The starting design is a 92-residue helical minibinder that sits against loops and a short helical stretch of its target, a high-potential iron-sulfur protein from Betaproteobacteria.

Target sequence: MTSRREFIQIVPLAGAALFTGRSAMAAPVDEKDPQAVALGYVADAAKADKAKYKQFVAGSHCGNCALFQGKPTDATGNCPLFAGKQVNNKGWCSAWAKKA

Starting binder: SKEERKRAQLAEVEKMRDLLRAMKKYPKLFKNDPDVRKAMRITLKKQRKEFAKISDSRRKERLFNAMADALERNDLRRAERIMRRLERLILQ

Co-folded model of the target and the binder:
Amino acid sequence: MTSRREFIQIVPLAGAALFTGRSAMAAPVDEKDPQAVALGYVADAAKADKAKYKQFVAGSHCGNCALFQGKPTDATGNCPLFAGKQVNNKGWCSAWAKKA
Amino acid sequence: SKEERKRAQLAEVEKMRDLLRAMKKYPKLFKNDPDVRKAMRITLKKQRKEFAKISDSRRKERLFNAMADALERNDLRRAERIMRRLERLILQ
């Protein structure tokens, strides 16, 4: 049974969630950021420059990197090399380190 | 507010503590990889600017900058000592 309660509840939550979500989210790493360029960071590991970074390991990405501070299933997360910005789980950079 | 400022200052220090932990765990990467070294310098320079925006004290800024310098040199014991001193100053 769809009721007017759903209309009223949606309006307050949508406003608060949008405002808070926007203020709480750290910006993603831009592939053109100087530290990203220095590390060869790409938001999609399939785009990694394997000719330049011969250390590239098949299957490696931020989500399974020892430096990734999110859960393995998070779409983005913190990395100490990009303090204040989010790396993409599916991304990659030349500092990728195997988990111990 | 004063409490929001303290939280922001501690959050910036925590980002650097995360870097310190990574450097302790992967010393060869952070000492020897020239691309990682370059990225660290850029990140530390950026975070010094970010901390300056939220600092309410020249003493806090000097400690943060000294901590960043120590991290850049891989002087991890010194970086940690300064980090603890800065945290104590923030929490006063």

The binder's first helix lies along target Gln69, Pro80, Ala83 and Gly84, its second meets target Leu81 and Ala95, and its third crosses the target's Pro34 to Leu39 stretch. All structures and binding effects here are computed and await experimental confirmation.

Problem: Is the K38Y variant worth synthesizing for tighter binding?

Solution: No, it is predicted to bind worse. On the binder's third helix, Lys38 rests against target Ala38. Tyrosine also reaches target Pro34, but binder Lys15 loses target Ala83. These contacts do not clearly explain the decline.

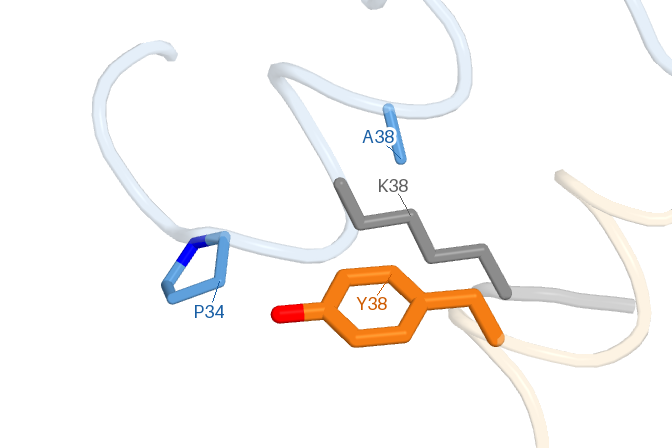
K38Y beside target Pro34 and Ala38, with the old side chain gray, the new one orange and target residues blue. These views use one predicted model apiece and draw its polar contacts as dashes; some don't hold up in repeat predictions, and the text doesn't count them.

Problem: Imagine the binder differs only by A11R+K15N+K49R. How would its affinity compare?

Solution: Predicted affinity is roughly unchanged. Binder positions 11 and 49 make no lasting contact before or after, while Asn15 keeps target Ala83 but gives up Gly84. The pose shifts, and gains and losses apparently balance. The starting design stays.

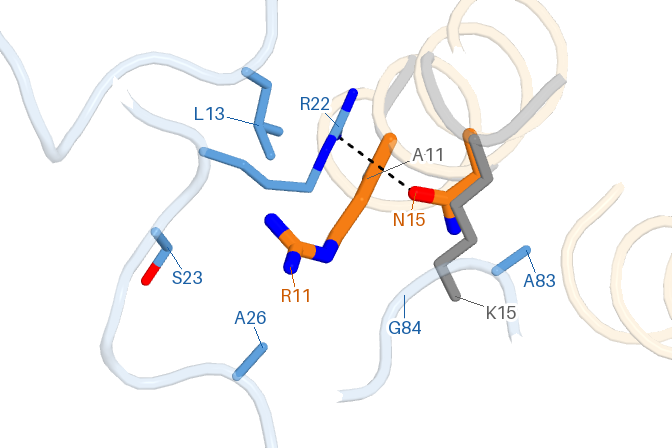
K15N and A11R, with the old binder overlaid on the new pose and target residues including Ala83 and Gly84.

Problem: Would D35L+I42H+T43A hurt the binder's grip?

Solution: Yes, modelled binding weakens greatly. On the binder's third helix, Leu35 meets target Gln55 and Ser94, and His42 trades target Pro34 for Ala38. Binder Ala43 lacks threonine's hydroxyl, and the hydrogen bond to the target's Leu81 backbone disappears. That is a plausible cost, though no mutation is tested alone.

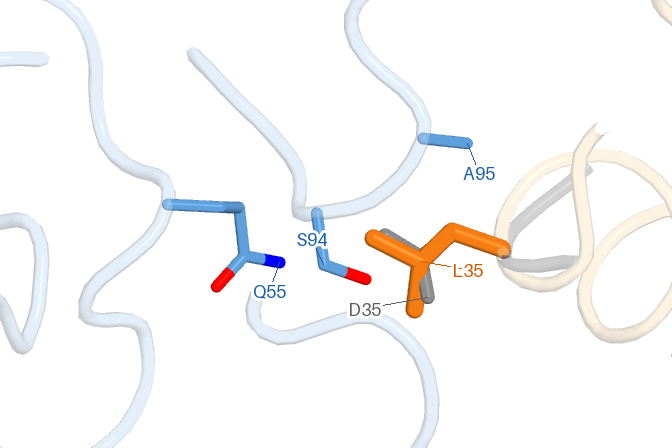
D35L near target Gln55, Ser94 and Ala95, with the old binder overlaid on the new pose.

Problem: Does D18E+L19A+F30Y push affinity up or down?

Solution: Far down, by prediction. On the binder's first helix, Glu18 leaves target Gln69, and the small Ala19 no longer reaches target Pro80. Binder Tyr30 still meets target Leu81, but the shifted pose loses binder Thr43's hydrogen bond. Any of these changes may contribute.

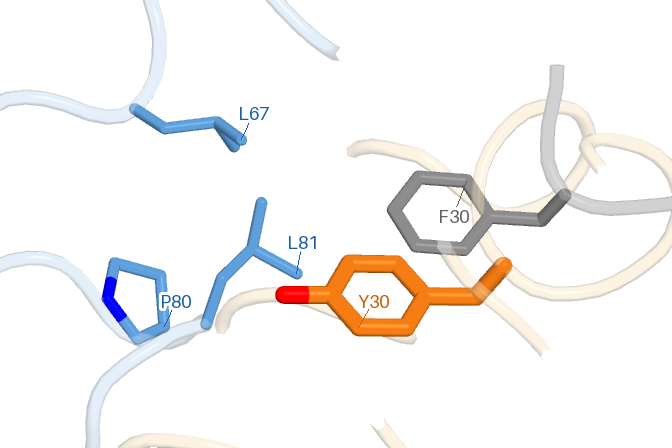
F30Y among target Leu67, Pro80 and Leu81.

Problem: If the goal is tighter binding, is L29R worth making?

Solution: No, weaker binding is expected. Leu29, on the binder's second helix, makes a nonpolar contact with target Ala95. Arginine only grazes target Ala95, Trp96 and Ala97, suggesting that a long, charged side chain suits this patch poorly.

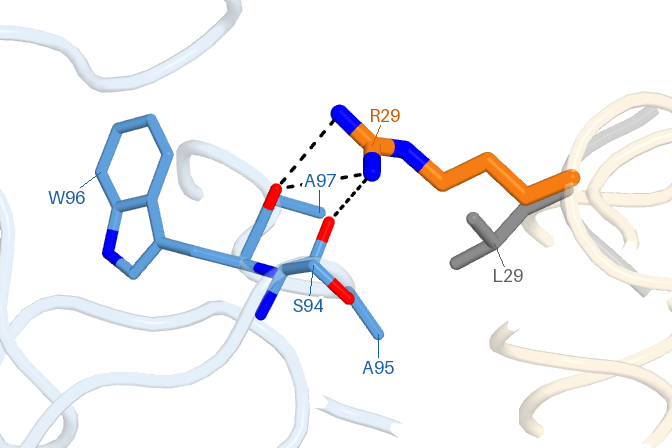
L29R beside target Ser94, Ala95, Trp96 and Ala97.

Problem: Suppose A39I is the only change. How would affinity compare?

Solution: It is predicted to be much lower. Ala39, on the binder's third helix, sits against target Gln35 and Leu39. Isoleucine touches target Leu39, Leu81 and Phe82, but the pose moves, and binder Asp18 and Ile42 each lose a contact. The branched side chain may be too bulky here.

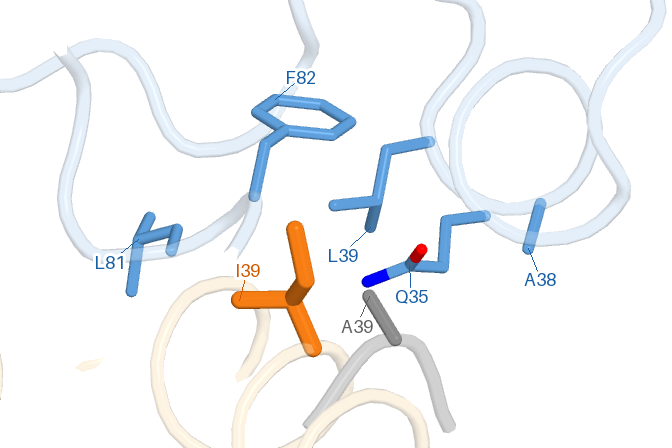
A39I among target Gln35, Leu39, Leu81 and Phe82.

Problem: Would A22R+V36F+K38Q loosen the binder's hold?

Solution: Yes, the predicted loss is large. Binder Arg22 gains a hydrogen bond to the target's Ala66 backbone, but binder Phe36 leaves target Ala95 for Leu67, and binder Gln38 loses steady contact. The two larger side chains may force the accompanying shift in pose.

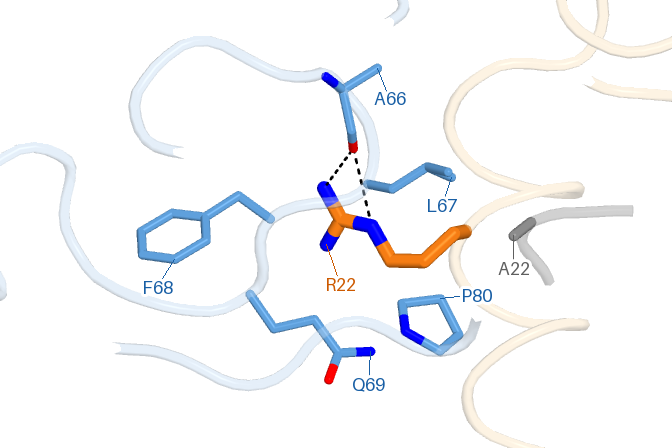
A22R near target Ala66, Leu67, Gln69 and Pro80.

Problem: Which way does Y26Q move affinity?

Solution: Up, in the prediction. Tyr26, in a binder loop, lies against target Ala66 and Leu67, whereas glutamine meets target Ala97. A slimmer, flexible polar side chain may fit more easily, though the contacts leave the reason open. This variant becomes the best design so far, and Y26Q carries forward.

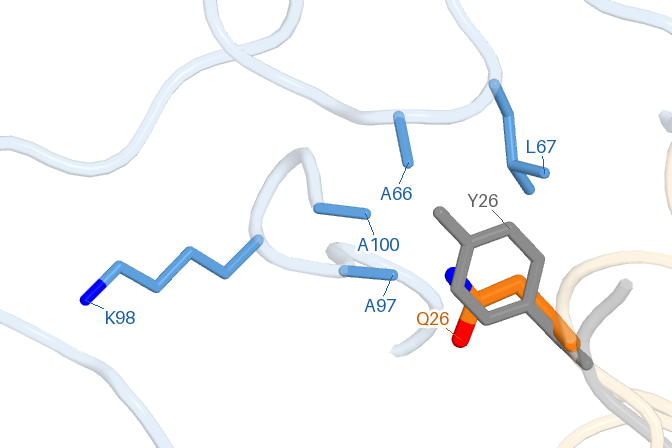
Y26Q with target Ala66, Leu67 and Ala97.

Problem: Is adding D18L+D33N+Q47I worthwhile for tighter binding?

Solution: No, it is predicted to bind far worse. In the best design so far, binder Asp18 hydrogen-bonds to target Gln69, which leucine's side chain cannot do. Binder Asn33 only brushes target Ser94, and binder Ile47 keeps the contact with target Ala83. The lost bond is a possible cause, but is not isolated.

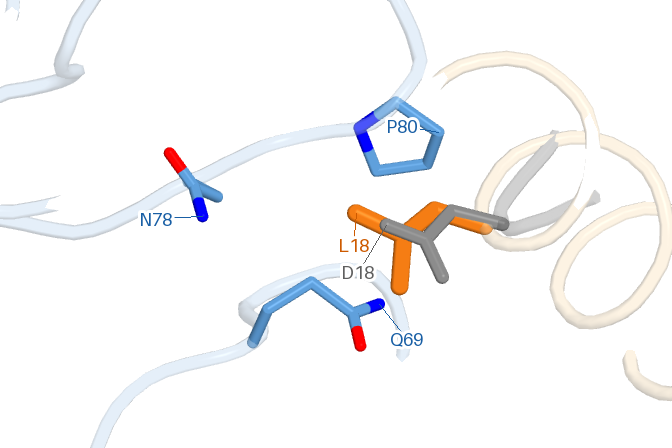
D18L near target Gln69, Asn78 and Pro80.

Problem: Picture the best design so far with D18H+L19F+K38Y. How would affinity compare?

Solution: Computed affinity is far lower. Binder His18 touches target Gln69 without the hydrogen bond, binder Phe19 stays on target Pro80, and binder Tyr38 adds target Pro34. Binder Lys15 loses target Ala83 and Gly84, so the new rings may disturb the first helix's fit.

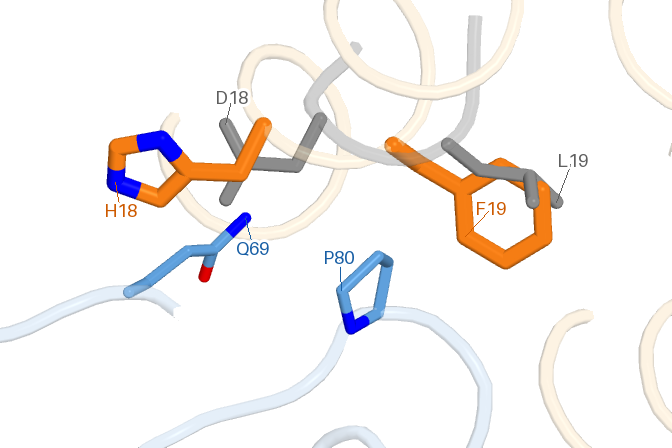
D18H and L19F beside target Gln69 and Pro80.

Problem: Would L29R hurt the grip now that Y26Q is present?

Solution: Yes, predicted binding falls sharply. Binder Arg29 now hydrogen-bonds to the backbone of target Ala95 and Trp96 and touches Ala97. These bonds apparently fail to repay the loss of leucine's packing and the likely cost of drawing a charge out of water.

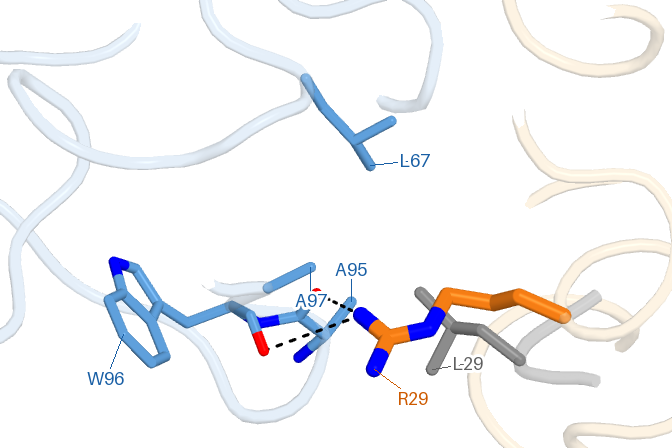
L29R with target Leu67, Ala95, Trp96 and Ala97.

Problem: Does L29R+N32H+N74Y raise or lower affinity?

Solution: It lowers modelled affinity greatly. Binder Arg29 makes the same backbone bonds, while binder positions 32 and 74 have no stable contact before or after. Given its results alone, L29R is the likeliest cause.

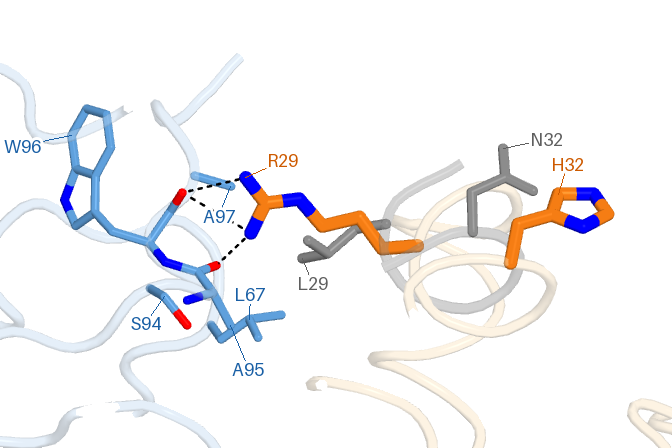
L29R and N32H with target Ser94, Ala95, Trp96 and Ala97.

Problem: Does K25R merit synthesis as a route to tighter binding?

Solution: Probably not, as predicted binding looks unchanged. Lys25, ending the binder's first helix, has no lasting partner, and arginine keeps the charge while merely skimming target Ala66. The mutation is not kept.

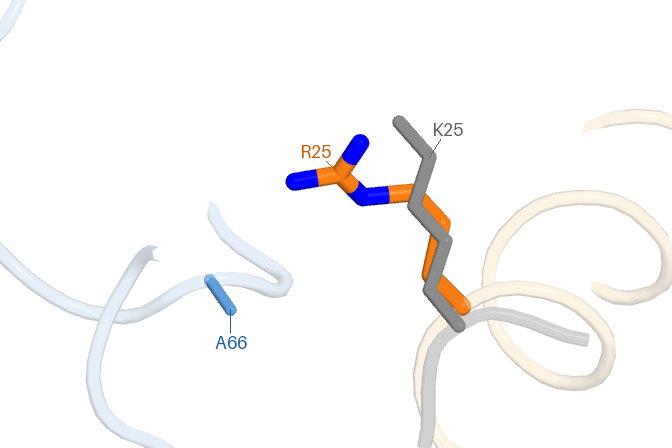
K25R near target Ala66.

Problem: Imagine a variant differing only by I42E. How would its affinity compare?

Solution: It is expected to be lower. On the binder's third helix, both side chains touch target Pro34 and Gln35, so lost contacts are no explanation. A carboxylate is probably a poorer partner than isoleucine for the nonpolar proline ring.

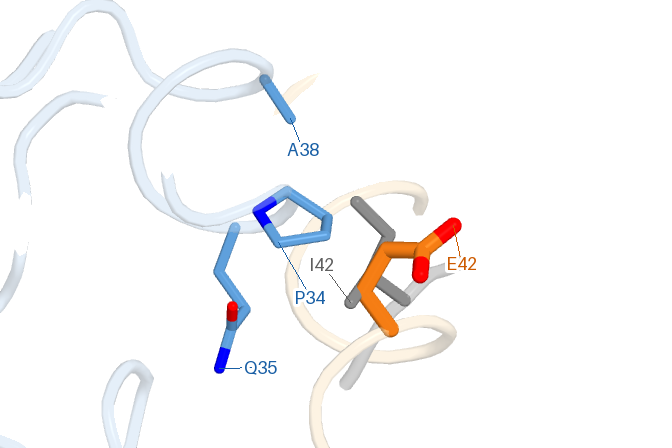
I42E beside target Pro34, Gln35 and Ala38.

Problem: Would K15Y+D35N+V36I weaken the binder's grip?

Solution: No, it is predicted to improve it. Binder Tyr15 still covers target Ala83 and Gly84, and binder Ile36 stays on target Ala95. Where binder Asp35 hardly reaches the target, Asn35 hydrogen-bonds to target Gln55. The ring, the neutral amide and the extra carbon could each help, and the pose also shifts. All three mutations enter the best design so far.

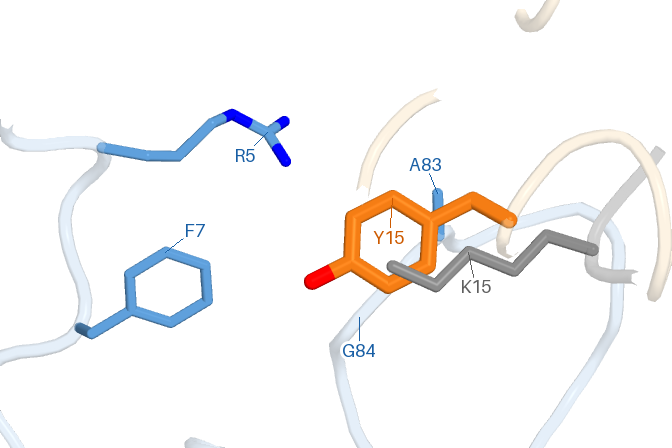
K15Y with target Arg5, Phe7, Ala83 and Gly84.

Problem: Does I36L send affinity up or down?

Solution: Neither, the prediction suggests. Binder Ile36 touches target Ala95, while leucine meets target Leu81 in a shifted pose. One nonpolar contact seems to replace another, and isoleucine stays.

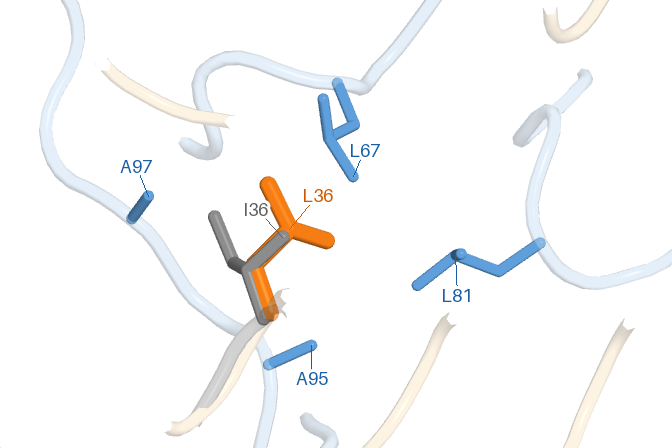
I36L among target Leu67, Leu81, Ala95 and Ala97.

The best design overall carries K15Y+Y26Q+D35N+V36I. It has a confidently modelled interface and is predicted to bind far better than the start.

Final binder: SKEERKRAQLAEVEYMRDLLRAMKKQPKLFKNDPNIRKAMRITLKKQRKEFAKISDSRRKERLFNAMADALERNDLRRAERIMRRLERLILQ

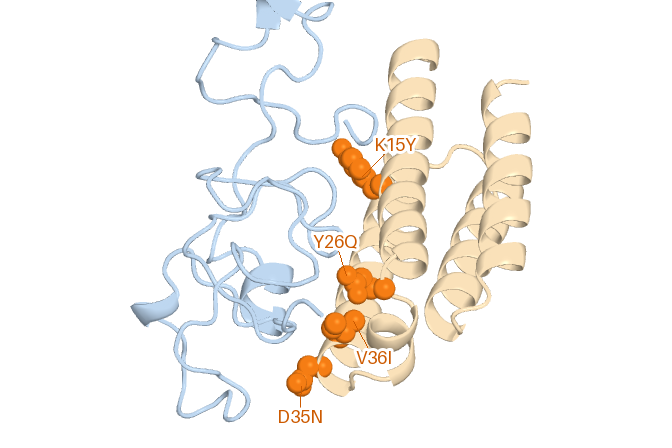
The final complex, with the target pale blue, the binder pale orange and the side chains of K15Y+Y26Q+D35N+V36I as orange spheres.

The predictions favor a largely nonpolar binder face: Leu19 on target Pro80, Leu29 on target Ala97, Phe30 on target Leu67, isoleucine or leucine at 36, a small Ala39 against target Leu39 and Leu81, and Ile42 along the target's helix. Polar binder residues supply hydrogen bonds: Asn35 to target Gln55, Thr43 to the target's Leu81 backbone, and both Thr43 and Lys46 to target Gln35. Glutamine is favored over tyrosine at binder position 26, while Tyr15, Asn35 and Ile36 are supported only as a group.

On the binder, the predictions argue against arginine at 29, tyrosine at 38, isoleucine at 39 and glutamate at 42. Combined mutations also suggest caution in replacing its Asp18, Leu19 or Thr43. Against this target, extra contacts or hydrogen bonds alone do not ensure stronger predicted binding.